Engineer: The target is the threonine transporter from Acinetobacter, perhaps only one domain of it. The binder is a 69-residue minibinder. These are the two sequences.
Target: MEVGLRSLALLVAGYPKVFDLNHLVLFDFIAIHTEQFGGLKNLHPENRYHNTELLVRRPIISEGLRLFAIKGLIETKVTCTGFVYTAGESSQFFLTALSSDYIKSLNERCDWVIEKYGEYTYSELRAEINNIFEEWIEEFNSDIDGKKL
Starting binder: YSKKEKEALFLKILDQLIKLARKIKKNGKNEYIKKAASSFLELFFKFFSGGYDIEEAEKEFKALLKKYN

Structure prediction before any mutation:
């Protein structure tokens, strides 16, 4: 749905910081569950299948980042551990110019996520999510159940 | 039909959104430009839903281009 725009909003909120895909996927999860993390009211109804949610969103987020990079809305950099992403020059005016009530609400939540968790490591983010939801969050490069891949 | 064709339509819609965003920055109170941007943004969200037919999306895109130049 709007997952690609949420990733862009997260990168704008964190500019000039860079983030890898693993961070962006966990930030994305927190951004749609802000109420559970002590933030703003959720934009969408709560989903009880959070592990499935993360696995479904990762490839969508990755594809969105690639397509936004083609149009210069984000920039990619190659590091020794993989790709990192940051907001491009035009991304902030793109989000503000195309403002709707939904995009404004999305930006508020993304700003909150980055303000609170932008300095967290992946391990710290994963621990925070597990602690609040009392659910096991699996590594993204580990299998879903070994039999689904 | 293909992943390549879906990508091409996505990038065309995104090009229009970028173009309209620049126009809104220059002419921030122009309701015609804002209405055009809202229409293309709605198409963008429908296309990402995954259930939207590519032929219908392309037809709607062409109709919006004709309507808003």
């Amino acid at each position: 749905m709007e997952v690609g725009l949420r990733s862009l909003a997260l990168l704008v909120a964190g500019y000039p910081k860079v983030f890898d895909l693993n961070h962006l996927v966990l930030f994305d999860f927190i951004a749609i569950h802000t109420e559970q993390f002590g933030g703003l009211k959720n934009l969408h109804p709560e989903n009880r299948y959070h592990n499935t949610e993360l696995l479904v969103r990762r490839p969508i987020i990755s594809e969105g980042l690639r397509l936004f990079a083609i149009k210069g809305l984000i920039e990619t950099k190659v590091t020794c551990t993989g790709f990192v992403y940051t907001a491009g020059e035009s991304s902030q005016f793109f989000l503000t110019a195309l403002s709707s009530d939904y995009i404004k609400s999305l930006n508020e939540r993304c700003d909150w996520v980055i303000e609170k968790y932008g300095e967290y490591t992946y391990s710290e983010l994963r621990a925070e999510i597990n602690n609040i939801f009392e659910e096991w969050i699996e590594e993204f490069n580990s299998d879903i159940d070994g039999k689904k891949l | 039909y293909s992943k390549k064709e879906k990508e091409a339509l996505f990038l065309k819609i995104l090009d229009q959104l970028i173009k309209l965003a620049r126009k809104i920055k220059k002419n921030g109170k122009n309701e015609y430009i804002k209405k055009a941007a809202s229409s293309f943004l709605e198409l963008f969200f429908k296309f990402f839903s995954g259930g939207y037919d590519i032929e219908e999306a392309e037809k709607e895109f062409k109709a919006l281009l004709k309507k808003y130049n």
How does the starting design sit?

Analyst: All poses and effects here are computed from modelled interfaces; no experiment stands behind them. In the model, the binder lays two helices on the target. Helix 1 does most of the work: F10, L11, L14, L17, I18 and I24 cover a greasy target surface that includes L67, F68, I70, L73, F94, A97 and L98. Charges frame it, with binder E7 pairing with target R66 (though close to the like-charged E63) and binder D15 pairing with target K71. Helix 2 adds L41 against I103, F44 and F45 against L5, and F48 against M1.

Engineer: The first mutant is K3D + L17V + L41F + F44D. K3 has no steady target contact, L17 rests on F94 and L98, L41 on I103, and F44 on L5 and F68. What happens?

Analyst: It comes out behind the parent in the prediction, so the starting design stays the parent. The model settles on no reliable placement, so there are no new contacts to read. F44D puts a charge where an aromatic ring meets greasy residues, a plausible cost, but four mutations arrive together and none can be blamed alone.

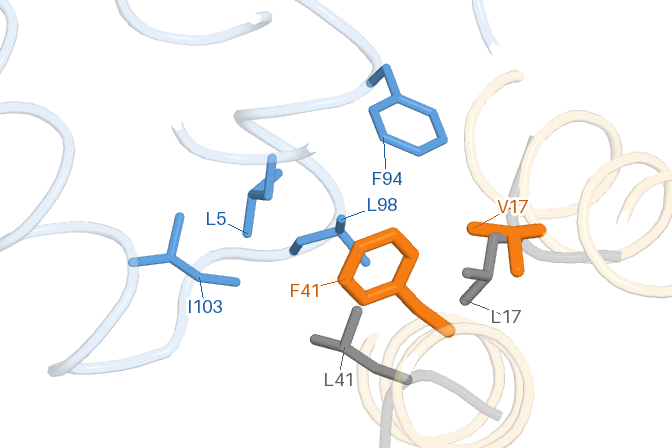
Close-up of L41F and L17V, with the old side chains in gray, the new ones in orange and target residues L5, F94, L98 and I103 in blue. Dashes in these pictures mark polar contacts in a single prediction; the text follows the consensus of the predictions, so the two can differ.

Engineer: Next is A37I alone. A37 is on helix 2, and its small side chain only grazes target L98.

Analyst: The mutant outperforms the parent in silico and replaces it. I37 now sits firmly against L98, probably because a larger greasy side chain covers more of a greasy neighbor. Around it, F10 gains F68 and I24 gains F93, while L14 loses F94 and R22 loses F93.

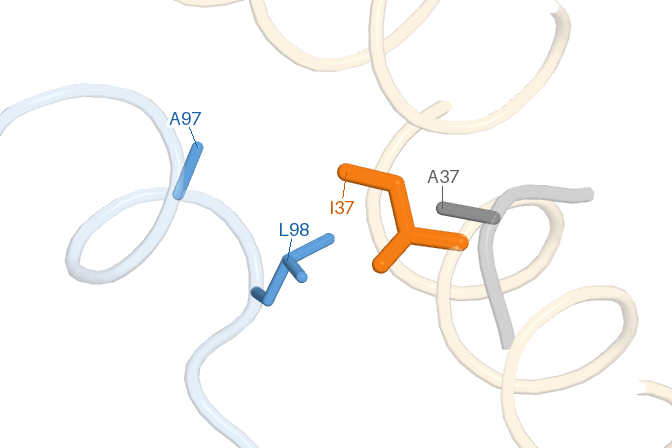
Close-up of A37I beside target residues A97 and L98.

Engineer: Then A21S + L41F + F48M + K59R. In this parent A21 touches F94, L41 touches L98, F48 touches M1, and K59, on helix 3, touches nothing steadily. L41F is back in different company.

Analyst: The predicted effect is positive, and this mutant becomes the parent. F41 reaches L5, L98, S100 and I103, M48 touches M1, E2 and L5, S21 keeps F94, and R59 still has no steady contact. Some neighbors lose contacts: L17 lets go of L98, F44 of L5 and F45 of E2. The wider reach of the aromatic ring at 41 is a likely contributor, though the result belongs to the set.

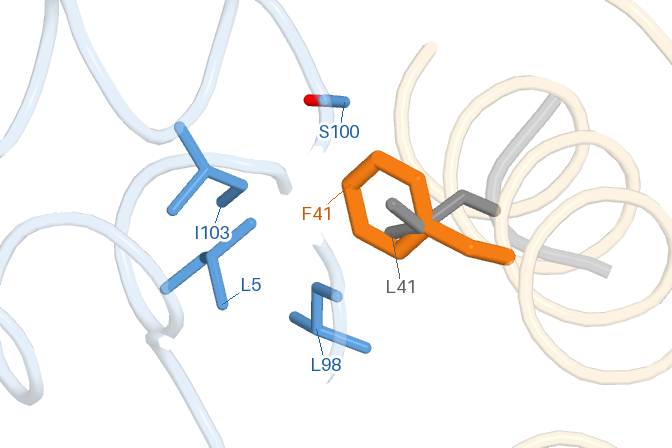
Close-up of L41F with target residues L5, L98, S100 and I103.

Engineer: Now E7T + F10L, both on helix 1. E7 holds the salt bridge with R66 and also touches L67; F10 covers M1, L67 and F68.

Analyst: The modelled interface deteriorates sharply, and the parent stands. T7 only brushes E63, R66 and L67, and L10 keeps L67 alone. Threonine has no charge to offer R66, which probably hurts, but the smaller side chain at 10 may matter as much.

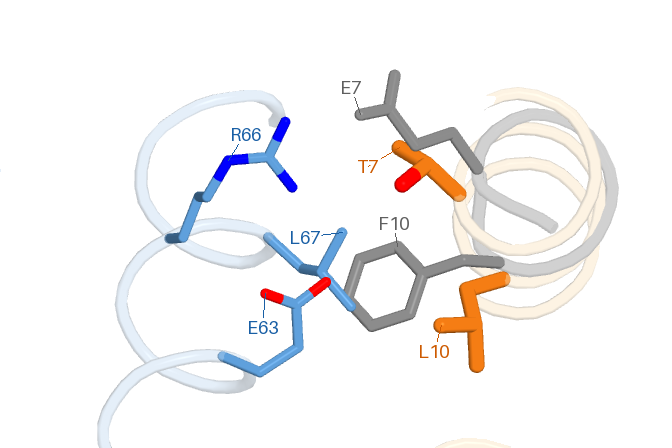
Close-up of E7T and F10L with target residues E63, R66 and L67.

Engineer: What about L14I + K25E + I37V + S49K? L14 sits among F68, K71, L73 and F94, K25 lies along F93, I37 covers L98, and S49 is only near E2.

Analyst: This one falls far behind in the prediction, leaving the parent unchanged. No dependable pose emerges, so the new contacts are unknown. I37V trims a side chain that covers L98, which may contribute, but the mutations can't be separated.

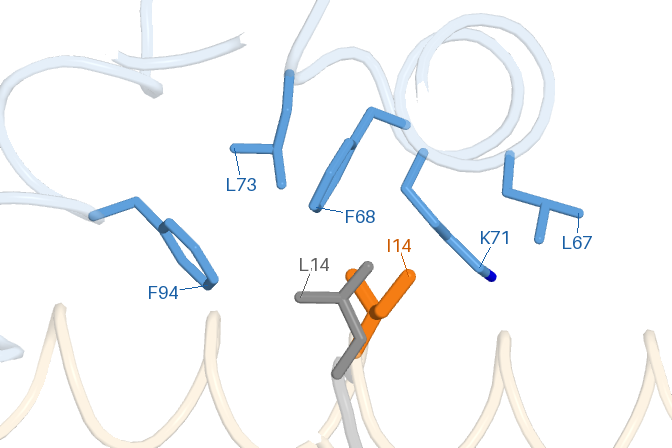
Close-up of L14I among target residues L67, F68, K71, L73 and F94.

Engineer: The next mutant is K6I + L14F + I18V + M48A. K6 is merely near M1. L14 touches F68, K71, L73 and F94; I18 shares the last three; M48 touches M1, E2 and L5.

Analyst: It underperforms the parent by a wide margin in silico, and the parent is kept. Again the model commits to no placement. M48A removes most of a side chain that spans three target residues, a likely loss, though not one this mutant isolates.

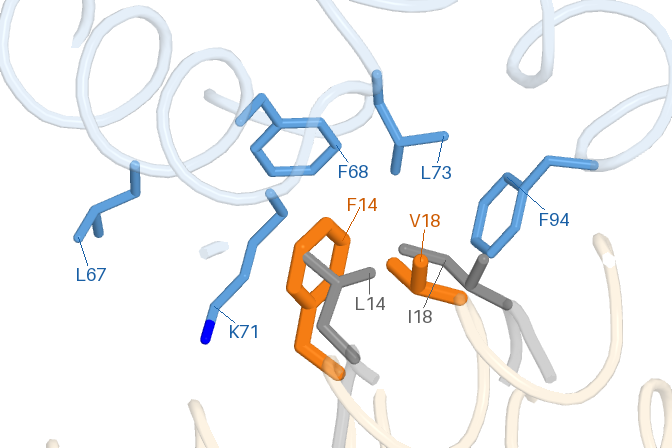
Close-up of L14F and I18V with target residues L67, F68, K71, L73 and F94.

Engineer: K29P + L43V is different: K29 is in a loop, L43 is on helix 2, and neither has a steady target contact. Does anything change?

Analyst: Yes, the mutant comes out ahead and becomes the parent. Neither P29 nor V43 gains a steady contact, so the interface doesn't explain the gain. Proline does restrict a loop's backbone, which may help the binder hold its shape, but that is a guess.

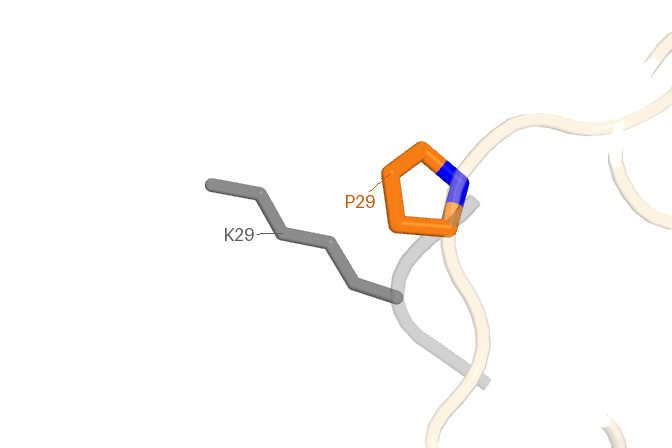
Close-up of K29P, with no target residue near enough to draw.

Engineer: L11W is a single mutation. L11 lies in the middle of the helix 1 face, against L67, I70 and K71.

Analyst: The predicted effect is strongly negative, so the parent holds. The mutant has no trustworthy pose. Tryptophan is much bulkier than leucine, and the likely reading is that this spot has no room for it.

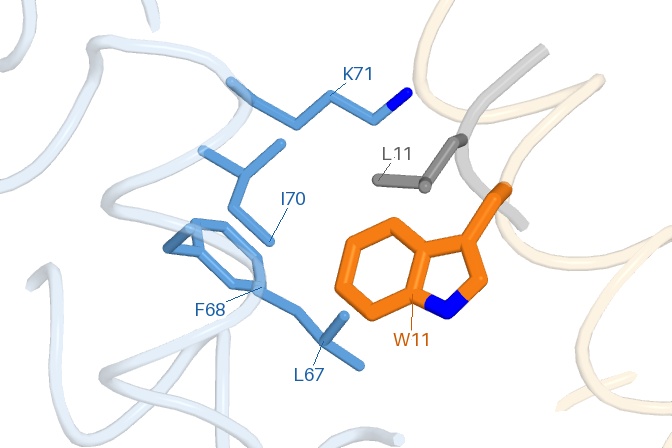
Close-up of L11W with target residues L67, F68, I70 and K71.

Engineer: Position 11 again, now L11M + L17E. L11 has the same three neighbors, and L17 touches F94.

Analyst: In the prediction this mutant lands far behind, and the parent remains. Once more there is no reliable placement. A charged glutamate facing aromatic F94 is probably costly, but L11M is not cleared by that.

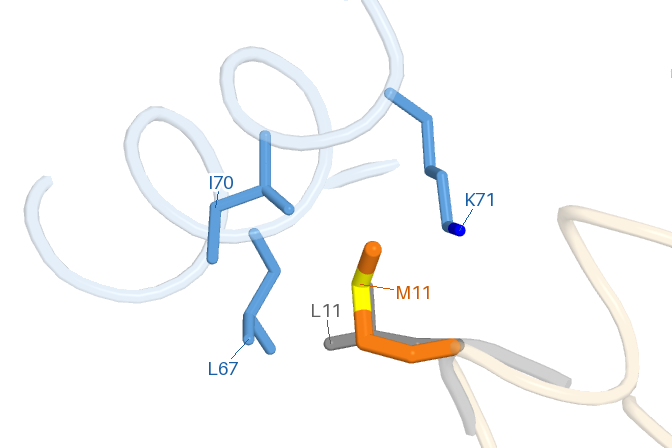
Close-up of L11M with target residues L67, I70 and K71.

Engineer: Next, E7D + L17V + I24L + M48Y. E7 pairs with R66 and touches L67, L17 touches F94, I24 touches F93, and M48 touches M1 and E2.

Analyst: The modelled interface deteriorates badly, and the parent is retained. Several contacts survive: D7 keeps the salt bridge but loses L67, V17 keeps F94, and L24 holds F93 and adds A97. Y48 moves to new neighbors, touching I60, G64 and L67 and hydrogen-bonding through its side chain to the backbone of I60 and G64. Meanwhile F10 loses F68, L14 loses L73 and I37 loses L98. The lost greasy contacts may outweigh the new hydrogen bonds, but no single mutation can be held responsible.

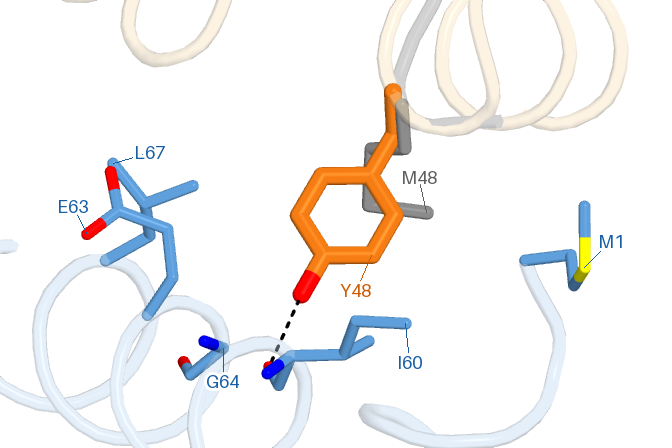
Close-up of M48Y with target residues M1, I60, E63, G64 and L67.

Engineer: Y1S is at the very start of the binder, in a loop, where Y1 has no steady target contact.

Analyst: The mutant comes out ahead of the parent and takes its place. S1 touches nothing steadily either. Elsewhere, K25 gains a hydrogen bond to S90, which may help, but the contacts don't show how position 1 brings that about.

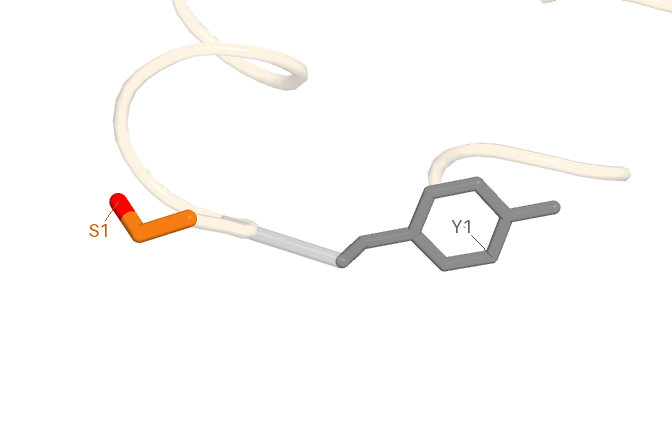
Close-up of Y1S, with no target residue near enough to draw.

Engineer: I24P, alone. I24 is on helix 1 and rests against F93.

Analyst: It is far behind in the prediction, and the parent stays. P24 has no steady contact, and K25 loses its hydrogen bond to S90, though F45 picks up E2. Proline disfavors the interior of a helix, so a disturbed helix 1 is the likely cause.

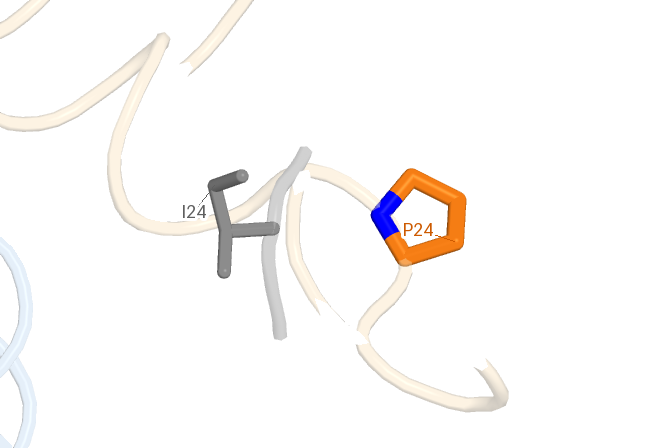
Close-up of I24P, with no target residue near enough to draw.

Engineer: Then L11W + D15H + S21V + F41M. L11 touches L67, I70 and K71; D15 has its salt bridge with K71; S21 touches F94; F41 spans L5, L98, S100 and I103.

Analyst: The mutant trails by a large margin in silico, so the parent is unchanged. W11 shifts to M1, G64, L67 and F68. H15 keeps a hydrogen bond to K71 but not the salt bridge. V21 gains F93 and A97, while M41 retains only L98 and I103. E7 also loses both R66 and L67. Weakened charge pairing is a plausible part of the cost, alongside the tryptophan that fails on its own.

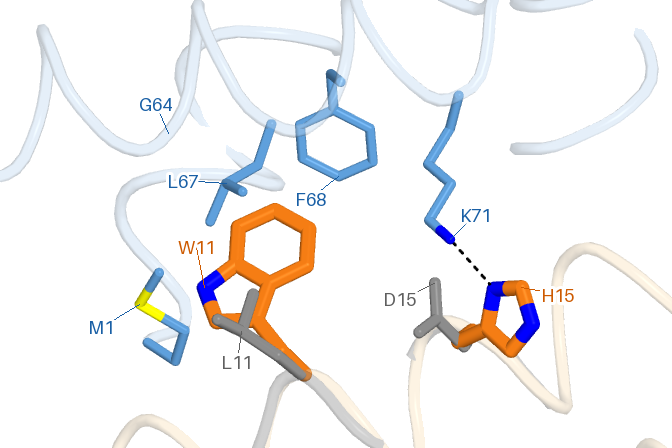
Close-up of L11W and D15H with target residues M1, G64, L67, F68 and K71.

Engineer: L14I + I18F + I24Y + K25E reworks helix 1. L14 touches F68, K71, L73 and F94; I18 touches K71, L73 and F94; I24 touches F93; K25 touches F93 and hydrogen-bonds to S90.

Analyst: The predicted effect is negative, and large; the parent carries on. I14 keeps F68 and K71 but loses L73 and F94. F18 swaps K71 for S90, Y24 swaps F93 for A97, and E25 keeps F93 without the hydrogen bond. The reshaped side chains probably fit the greasy surface less well, with no way to rank the four.

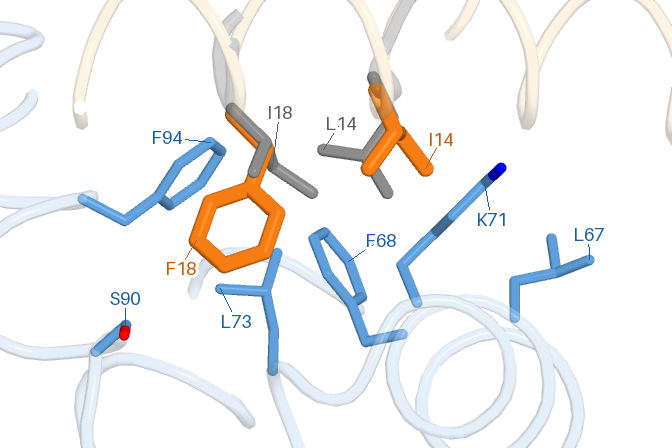
Close-up of L14I and I18F with target residues L67, F68, K71, L73, S90 and F94.

Engineer: S38A is on helix 2, at a position with no steady target contact. Does it register?

Analyst: Hardly: the prediction puts it level with the parent, which is kept. A38 has no steady contact either, which fits a neutral result.

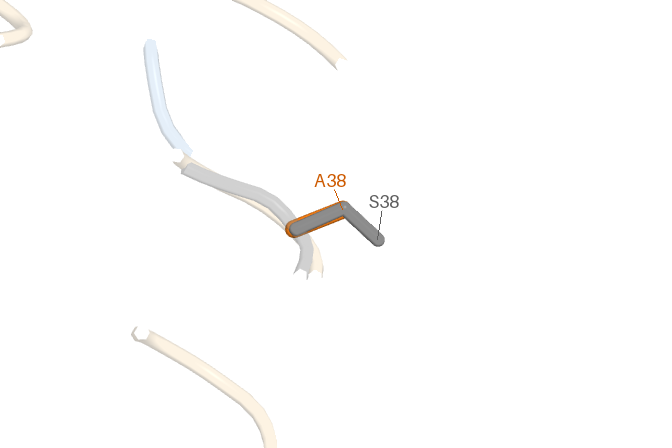
Close-up of S38A, with no target residue near enough to draw.

Engineer: Now F41M by itself. F41 touches L5, L98, S100 and I103.

Analyst: The mutant underperforms the parent in silico, clearly though not drastically, and the parent stands. M41 keeps L98 and I103 but gives up L5 and S100. F45 picks up L5, while K25 loses its bond to S90 and I37 loses A97. Methionine lacks the aromatic ring, which likely accounts for the narrower coverage.

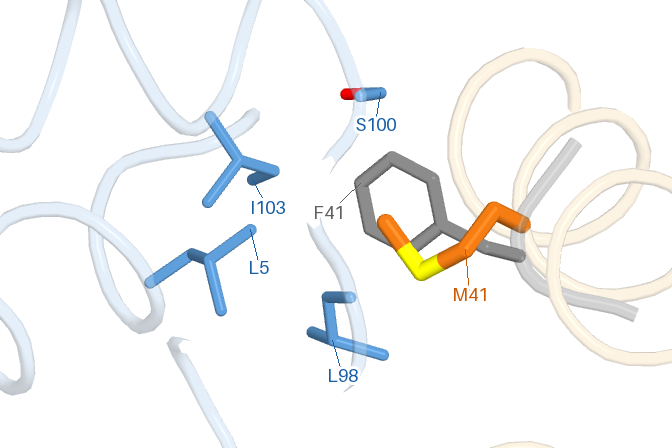
Close-up of F41M with target residues L5, L98, S100 and I103.

Engineer: K6M + F10L + L17Y + F44Y comes next. K6 is near M1, F10 covers L67 and F68, L17 touches F94, and F44 just reaches F68.

Analyst: It drops far behind in the prediction, and the parent keeps its place. The model gives no dependable pose. L17Y and F44Y both bring a polar hydroxyl to greasy surroundings, a possible cost, but the four mutations stay entangled.

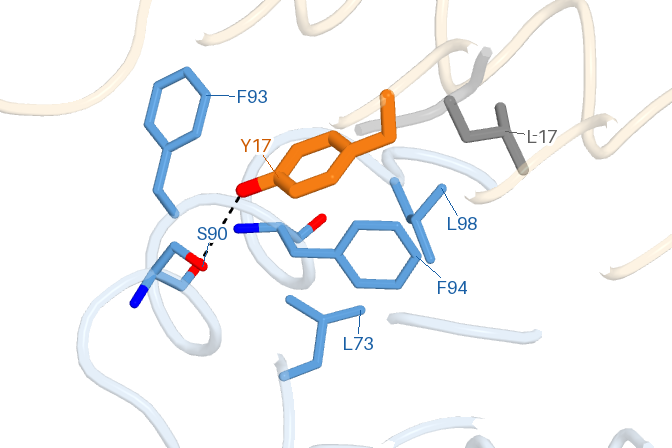
Close-up of L17Y with target residues L73, S90, F93, F94 and L98.

Engineer: And E7R + L17F + F45A + M48T? E7 pairs with R66 and touches L67, L17 touches F94, F45 touches Y102, and M48 touches M1 and E2.

Analyst: The modelled interface is much worse, so the parent remains. R7 now pairs with E63 but loses R66 and L67. F17 adds L98, A45 touches nothing steadily, and T48 keeps only M1. Trading the charge at 7 swaps one salt bridge for another, so the lost greasy contacts at 7, 45 and 48 may weigh more.

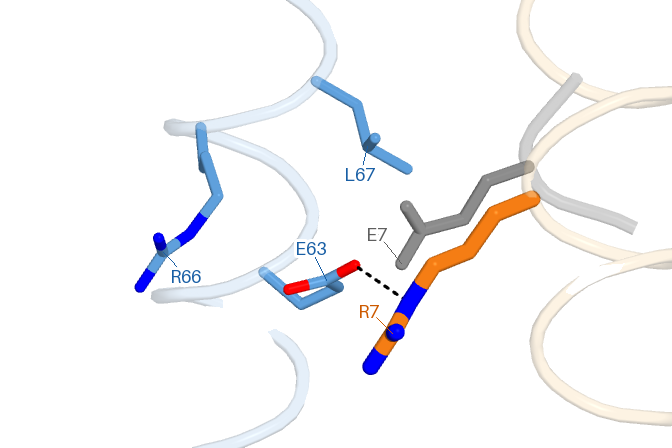
Close-up of E7R with target residues E63, R66 and L67.

Engineer: So which design is best overall, and what does this target want?

Analyst: The best is the parent set by Y1S, which the prediction places far ahead of the starting design. It carries Y1S, A21S, K29P, A37I, L41F, L43V, F48M and K59R.
Best binder: SSKKEKEALFLKILDQLIKLSRKIKKNGPNEYIKKAISSFFEVFFKFMSGGYDIEEAEREFKALLKKYN

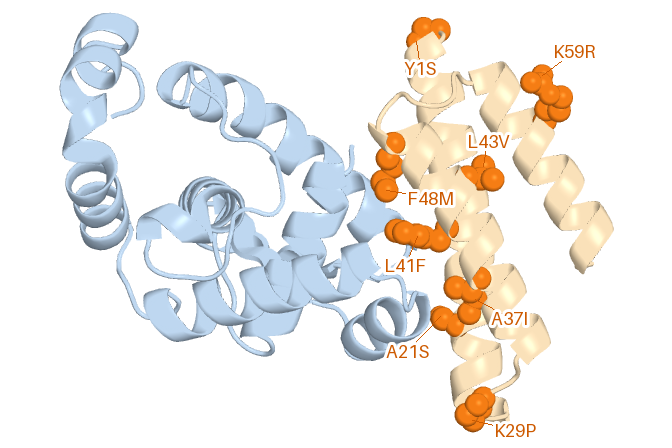
The whole final complex, with the target in pale blue, the binder in pale orange and the side chains that differ from the start as orange spheres.

Engineer: And the lessons?

Analyst: The predictions favor a greasy helix 1 face, with F10, L11, L14, L17, I18 and I24 set against the target's L67, F68, I70, L73, F93 and F94. L11W and I24P each fail alone, so position 11 is best spared a tryptophan and position 24 a proline. Every replacement tried at 10, 14, 17 and 18 also falls behind, but always in company, so keeping the original residues there is the cautious choice rather than a proven need.

At the edges, charge matters: an acid at 7 faces R66, and an acid at 15 faces K71. Charge alone isn't enough, since the mutant with E7D keeps its salt bridge and still loses. K25 can hydrogen-bond to S90, and both mutants with K25E do badly, again alongside other mutations.

On helix 2, the predictions favor a sizeable greasy side chain at 37 for L98, and phenylalanine at 41, where methionine alone does worse. Methionine at 48 suits M1 and E2; alanine, tyrosine and threonine there all appear in losing mutants, though never alone. Finally, positions without target contact can still matter, as Y1S shows, for reasons the contacts leave open.